Designing a nanobody against uracil phosphoribosyltransferase

The surface our nanobody covers on this clostridial uracil phosphoribosyltransferase has a mixed character: a hydrophobic patch of tyrosine and leucine, a stretch of backbone open to hydrogen bonding, and exposed arginines.

Here is the target: MKSVTVLQHPLAGNCLRTLRNRDTRVEEFRQAMYKLGVLLAVETTKDLRTEMDTVITPLDVEAKCPYVVDSRILLVPILRAGLGFLDSFLDVLPGARVAHIGISRDHVTLEARPYLDSVPGQPSDFDRVFVLDPMLATGNSSTKALEIIVNKGYAPGQIKLICAVAVKQGINQVHGKFPEVGIVTAVIDPKLNEKAYIVPGLGDAGDRLYLF

And here is the starting nanobody: QVQLQESGGGLVQAGGSLRLSCTTSGFTGPPIAMSWFRQAPGEEREFVGAIVWIIRITYYADSVKGRFTISRDNAKNTFYLQMNSLKTEDTAVYYCAAVEDGSGGSPDGGPYLYWGQGTQVTVSS

Modelled complex:
Amino acid sequence: MKSVTVLQHPLAGNCLRTLRNRDTRVEEFRQAMYKLGVLLAVETTKDLRTEMDTVITPLDVEAKCPYVVDSRILLVPILRAGLGFLDSFLDVLPGARVAHIGISRDHVTLEARPYLDSVPGQPSDFDRVFVLDPMLATGNSSTKALEIIVNKGYAPGQIKLICAVAVKQGINQVHGKFPEVGIVTAVIDPKLNEKAYIVPGLGDAGDRLYLF
Amino acid sequence: QVQLQESGGGLVQAGGSLRLSCTTSGFTGPPIAMSWFRQAPGEEREFVGAIVWIIRITYYADSVKGRFTISRDNAKNTFYLQMNSLKTEDTAVYYCAAVEDGSGGSPDGGPYLYWGQGTQVTVSS
């Protein structure tokens, strides 16, 4: 069903304050995005299935340990801004595989178009797919990325879309086409402006991560 | 005006090799990614491979991995697709594509993607 989880951790507030501040320099912006990514990764992974293993402790006794098989998790950062979460998710899920989607605007048609798609064509290799896209504004690029993934045979119900900032319009667009895709966001902002920027937002996440 | 021009297409026997070139001009700086796509008659445009500067990765579609190699010559603003061990299934119009660095389309989908006009590759049996 249509699932939207808003992160309720107080430290997300610290991260968002730094990200929103127009005077934040690129190093501090990257650090805040990384920290927010860790909080989002913890929230996103709460419902992962576990398997059982038995280990021997330093006391020479067996302990039964549930664990996650993270090699069956696919992380899909949407370039460029999705790279801001990637290291956080890999720190939490060190065995996860990574595929990249690059989305840009076709200069003639103005439609969202992939310029890079490394998503594996073997969906049975994965239990879950986490799409990393910090800004869910109009939903056009996120929806295109989800189309690419679903068209390769991934079930929408195994996908979560992970955002720093979303607006209702973008959420509604994603869920209008893919109601089973879970959305996890740190905050929902009230609107887009006439240029399709999220307001109050944080500007362009890709530019703030990768430009001086 | 941004322009991409492919060259090097032609007729080649199966098992043979061909090298495509893509020359770029009109960008305000180097493009952040270059990709090759192909389109056979009656089919949709298919991703072949890409070089993406920001992640320092060259990636290939499974259908061409091990046979095709992307390279670049920064001095000439030229990108290459070396195609080896060609199969009849590789017959298509090959397009290069480039992604402009900058803020031009950032709120609605990021930077612009530009296409070349395409070059025909025909692999005969």

Numbering runs sequentially along each chain, without an antibody scheme. At the outset, the binder's CDR1, CDR2 and framework gather around target Tyr115 and Leu116, while CDR3 reaches target Arg105, His107 and Tyr197. Every structure and effect we discuss is computed, and no binding has been measured. Each mutant is built on the best design so far, the parent sequence.

1. We begin with Trp53Leu and Tyr112Asp. Binder Trp53, in CDR2, has no stable target contact, while Tyr112, in CDR3, rests against target Arg105 and His107. Predicted affinity hardly moves, and the parent sequence stays. The aspartate forms a salt bridge with that arginine, perhaps repaying the lost aromatic packing.

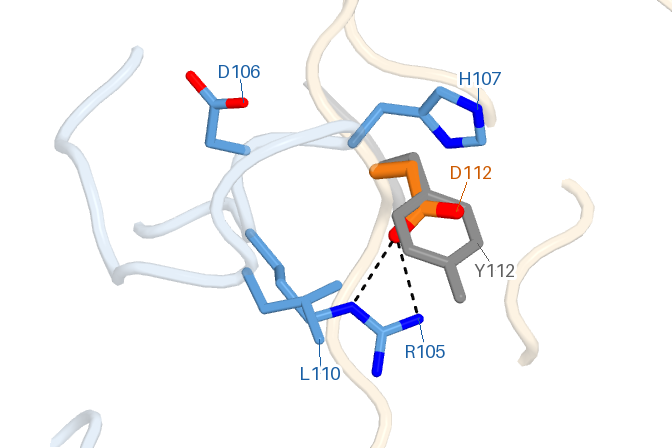
Tyr112Asp is shown with the old side chain gray, the new one orange, and target Arg105, Asp106, His107 and Leu110 blue. Only one of the repeated predictions is pictured each time, with dashes for its possible hydrogen bonds; the text follows the consensus of the predictions, so the two can differ.

2. Now take Tyr112Asp alone, removing the same ring from target Arg105 and His107. Again predicted binding is about level, and the mutation is left behind. The salt bridge reappears, so the trade seems even with or without the CDR2 change.

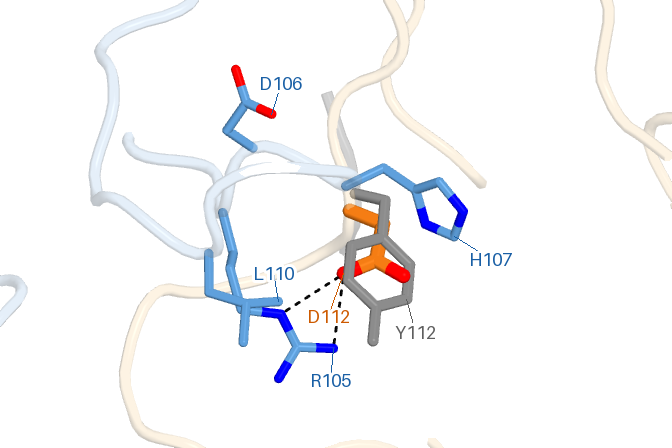
Tyr112Asp appears beside target Arg105, Asp106, His107 and Leu110.

3. Pro111Asp changes a CDR3 residue whose backbone hydrogen-bonds to that of target Arg105. The computed effect is roughly neutral, so we keep the parent sequence. Aspartate preserves the bond, presumably because it requires only main-chain atoms.

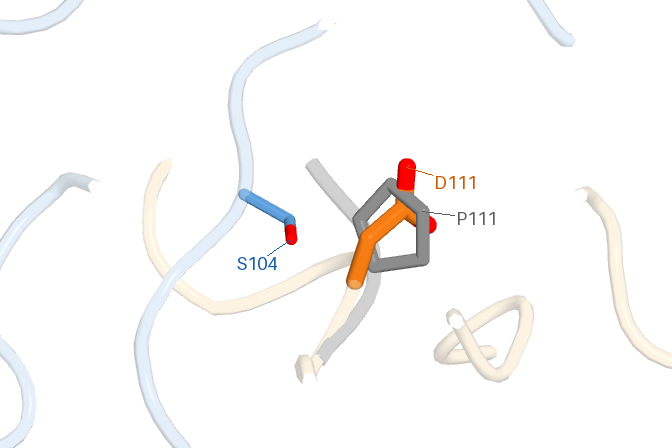
Pro111Asp is drawn with target Ser104.

4. Asp108Leu and Gly109Ser alter neighbors in CDR3. The aspartate forms a salt bridge with target Arg105, and the glycine grazes target Ile103, Ser104 and Arg105. Predicted affinity falls steeply, and we discard the pair. The binder has no reliable placement; lost charge or reduced loop flexibility could be responsible.

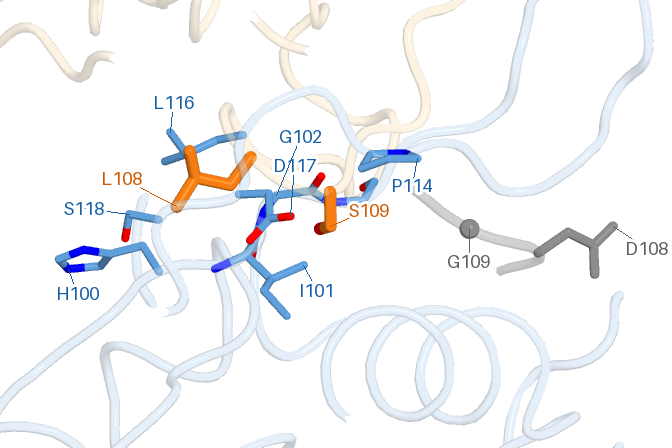
Asp108Leu and Gly109Ser are overlaid on the earlier pose, with target residues including His100, Ile103 and Leu116.

5. Next, Ile54Glu in CDR2 joins Val99Trp, Pro107Val and Tyr112Asp in CDR3. On the target, the isoleucine contacts Arg80, Leu83 and Tyr210, the valine Tyr115, the proline Tyr197, and the tyrosine Arg105 and His107. This mutant is predicted to bind far more weakly and is dropped. Its position is uncertain. Since Tyr112Asp alone is neutral, suspicion falls on the other mutations or the combination.

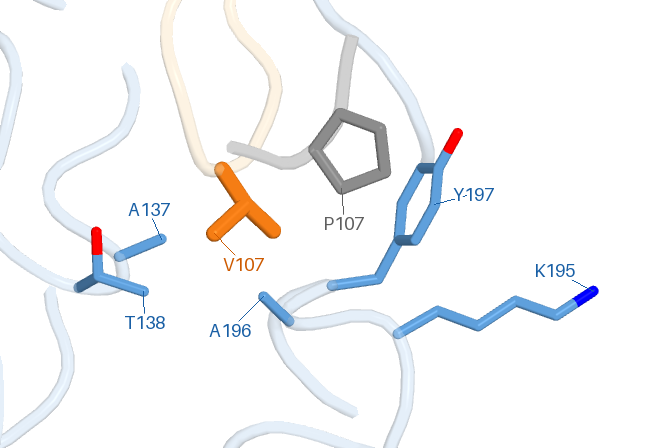
Pro107Val is superimposed on the earlier pose, with target Thr138, Ala196 and Tyr197.

6. Ala33Val changes a CDR1 residue lying against target Tyr115, and Leu113Tyr a CDR3 residue bonded, backbone to backbone, with target Arg105 and His107. Together they are computed to be unfavorable, and neither is kept. No dependable complex emerges, so crowding by either larger side chain is only a guess.

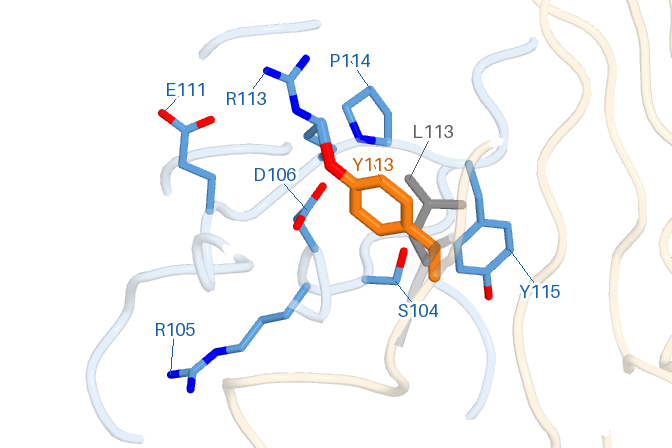
Leu113Tyr is shown with target Ser104, Arg105, Asp106 and Tyr115.

7. Ser106Arg, Tyr112Lys, Leu113Ile and Tyr114Asn all lie in CDR3. The serine hydrogen-bonds to target Tyr197, and the others line the target's Arg105 to His107 stretch. We see a large fall in predicted affinity and retain the parent sequence. The new contacts cannot be trusted, though added positive charge near target Arg105 may contribute.

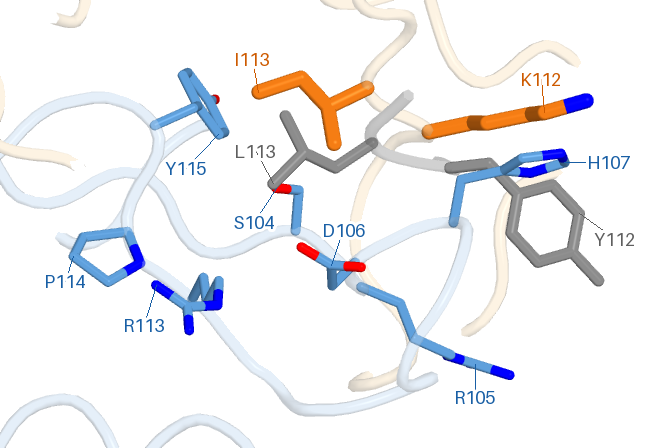
Leu113Ile and Tyr112Lys appear with target Arg105, His107 and Tyr115.

8. Ile54Asn puts a polar amide where CDR2 leans on target Arg80, Leu83 and Tyr210. Predicted affinity rises, and this becomes the parent sequence. The asparagine only brushes target Arg80 and Tyr210. Elsewhere, binder Ala50 replaces Val52 against target Leu116, and binder Val99 and Pro111 engage target Ser104. The benefit may therefore come from how the whole binder settles.

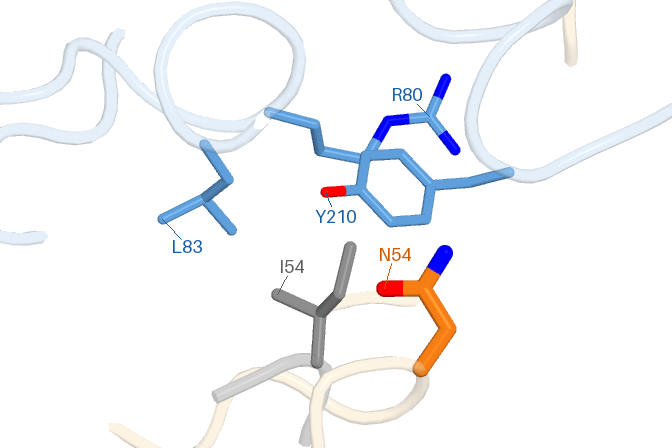
Ile54Asn is drawn with target Arg80, Leu83 and Tyr210.

9. Ser35Met removes a CDR1 hydroxyl that hydrogen-bonds to the backbone of target Tyr115. Predicted binding is essentially unchanged, and serine stays. Methionine lies against that tyrosine, as do binder Ile32 and Val52, but framework residues Phe37 and Phe47 lose contacts with the same patch. Gains and losses plausibly cancel.

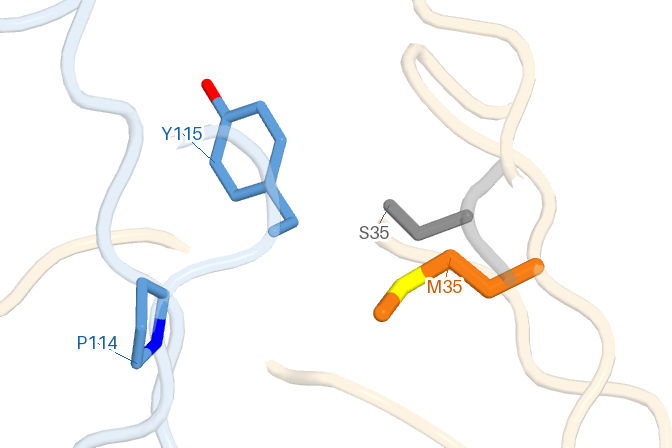
Ser35Met appears with target Pro114 and Tyr115.

10. Pro30Arg changes a CDR1 residue with no lasting target contact, alongside Pro111Asp, where the proline's backbone now bonds to target Ser104. The mutant is predicted to bind more tightly, and both mutations carry forward. The arginine forms a salt bridge with target Asp207 and lies against target Phe212, despite approaching the target's positive Arg80. The aspartate pairs its backbone with that of target Arg105. The arginine's reach is an attractive explanation, but neither mutation is tested alone in this background.

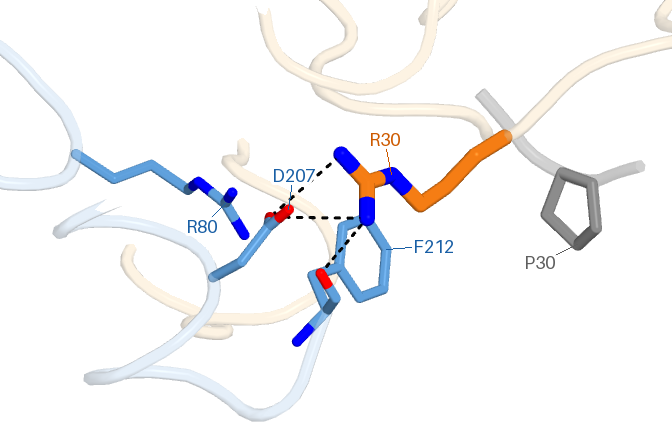
Pro30Arg is shown with target Arg80, Asp207 and Phe212, the old binder overlaid on the new pose.

11. Consider Asn54Leu, Ser106Phe, Asp108Thr and Tyr114His. On the target, the asparagine now meets Phe212, the serine skims Lys195 and Tyr197, the aspartate hydrogen-bonds to Thr138, and the tyrosine touches His107. The set is computed to be strongly unfavorable and is rejected. Leucine, phenylalanine and histidine all find partners, but threonine has none, and binder Arg30 loses target Asp207 and Phe212. The missing polar anchors may outweigh the new packing.

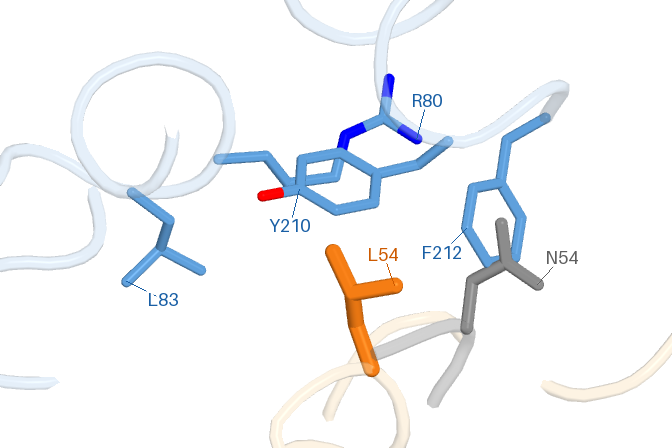
Asn54Leu is drawn with target Arg80, Leu83, Tyr210 and Phe212.

12. Ala33Tyr and Tyr112Trp enlarge side chains that contact, respectively, target Tyr115 and target Arg105 and His107. Predicted affinity drops sharply, leaving the parent sequence in place. No convincing arrangement emerges. Both mutants that enlarge binder Ala33 fare poorly, suggesting limited room, although neither isolates that position.

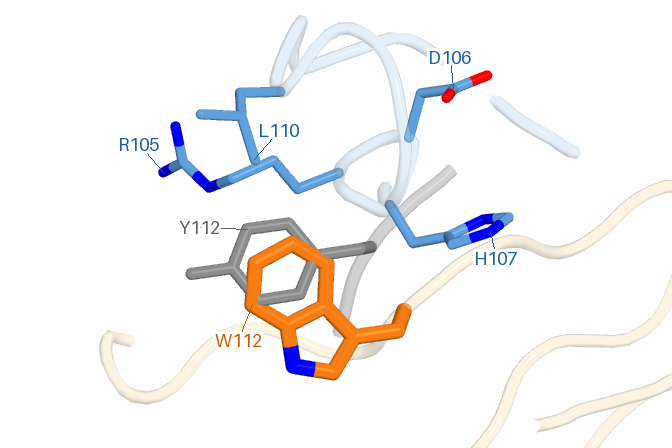
Tyr112Trp appears with target Arg105, Asp106, His107 and Leu110.

13. Now come Met34Leu in CDR1, Trp53Leu and Ile57Ser in CDR2, and Tyr112Leu in CDR3. The methionine and tryptophan have no consistent target partner, the isoleucine grazes target Leu83, and the tyrosine rests on target Arg105 and His107. The combination is computed to be favorable and becomes the parent sequence. Binder Leu112 keeps the tyrosine's partners, while the other new residues make no stable contact. These contacts do not explain the gain.

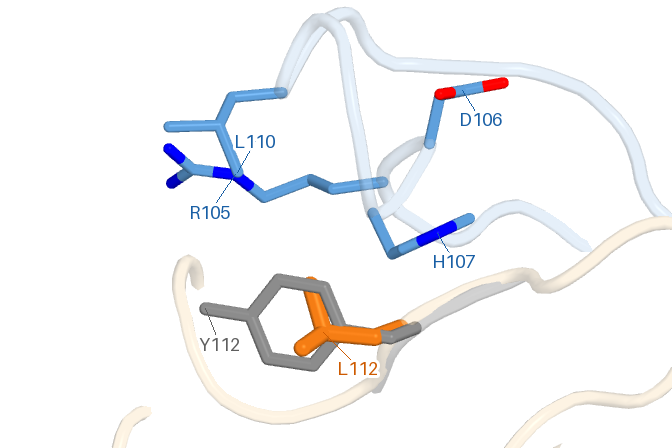
Tyr112Leu is shown with target Arg105, Asp106, His107 and Leu110.

14. Ile55Trp in CDR2 accompanies Asp108Tyr, Asp111His and Leu113Arg in CDR3. The isoleucine touches target Tyr210, binder Asp108 bonds to target Thr138, and the other two hold the target's backbone at Arg105 and His107. Much weaker binding is predicted, so none is adopted. With the placement unresolved, we can only suspect the added bulk and more positive charge.

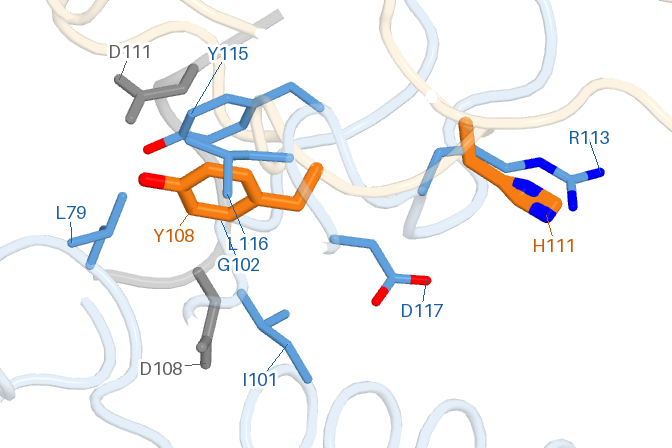
Asp108Tyr and Asp111His are overlaid on the earlier pose, with target residues including Leu79, Tyr115 and Leu116.

15. Arg30Lys and Tyr59Arg come next. The CDR1 arginine now lies against target Phe212, and the CDR2 tyrosine against target Leu79, His100 and Leu116. Predicted affinity falls a long way, and the parent sequence stands. There is no trustworthy complex to inspect. A charge may suit those leucines poorly, or lysine may not reproduce arginine's packing.

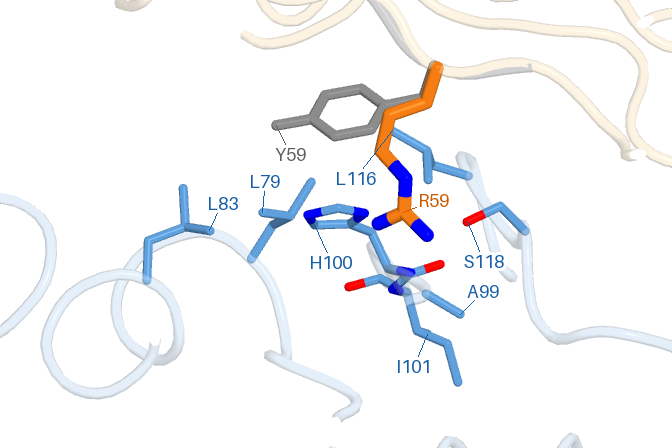
Tyr59Arg is superimposed on the earlier pose, with target Leu79, His100 and Leu116.

16. Asn54Tyr and Leu112Asp replace residues touching, respectively, target Phe212 and target Arg105 and His107. Predicted affinity holds about steady, and we keep the parent sequence. Tyrosine settles against target Arg80 and Tyr210, and aspartate forms its salt bridge with target Arg105. Losses elsewhere may offset these: binder Val99 leaves target Ser104, and binder Leu113 gives up a hydrogen bond to target His107.

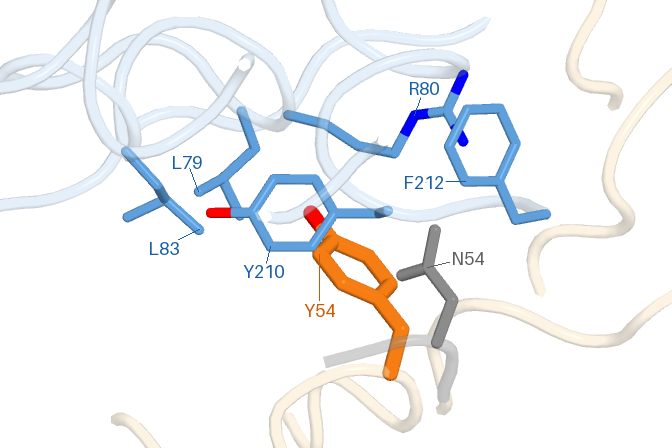
Asn54Tyr is drawn with target Arg80, Tyr210 and Phe212.

Our best design is thus mutant 13, predicted to bind far more tightly than the start. It carries Pro30Arg, Met34Leu, Trp53Leu, Ile54Asn, Ile57Ser, Pro111Asp and Tyr112Leu.

Its sequence is: QVQLQESGGGLVQAGGSLRLSCTTSGFTGRPIALSWFRQAPGEEREFVGAIVLNIRSTYYADSVKGRFTISRDNAKNTFYLQMNSLKTEDTAVYYCAAVEDGSGGSPDGGDLLYWGQGTQVTVSS

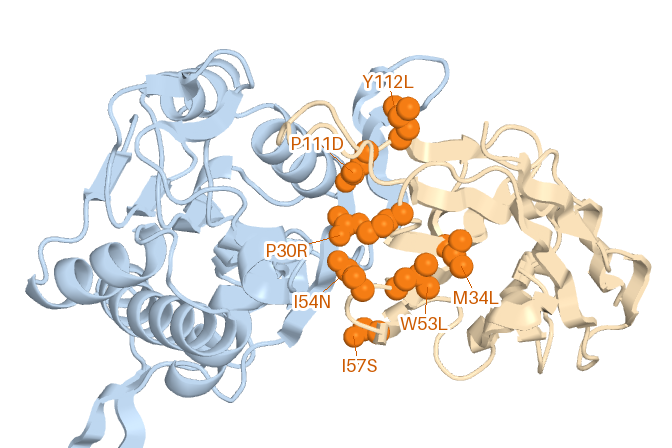
The final complex shows the target in pale blue, the binder in pale orange, and side chains that differ from the start as orange spheres.

So what does this target want? Around its Tyr115 and Leu116, the predictions favor a small binder residue at 33, with hydrophobic support from Phe37, Phe47, Ala50, Tyr59 and Val99. Along the target's Arg105 to His107 stretch, they favor backbone hydrogen bonds from binder positions 111 and 113, while 112 accepts tyrosine, leucine or aspartate. Binder Pro107 covers target Tyr197, and Asp108 supplies a polar anchor at target Thr138. Near target Tyr210 and Phe212, the favored binder has Arg30, Ile55 and asparagine in preference to isoleucine at 54, the only gain traced to a single mutation.

The predictions argue against enlarging binder position 33, replacing Asp108 or Tyr59, and adding positive charge to CDR3. Each of those warnings rests on combined mutations, so the individual culprits remain uncertain.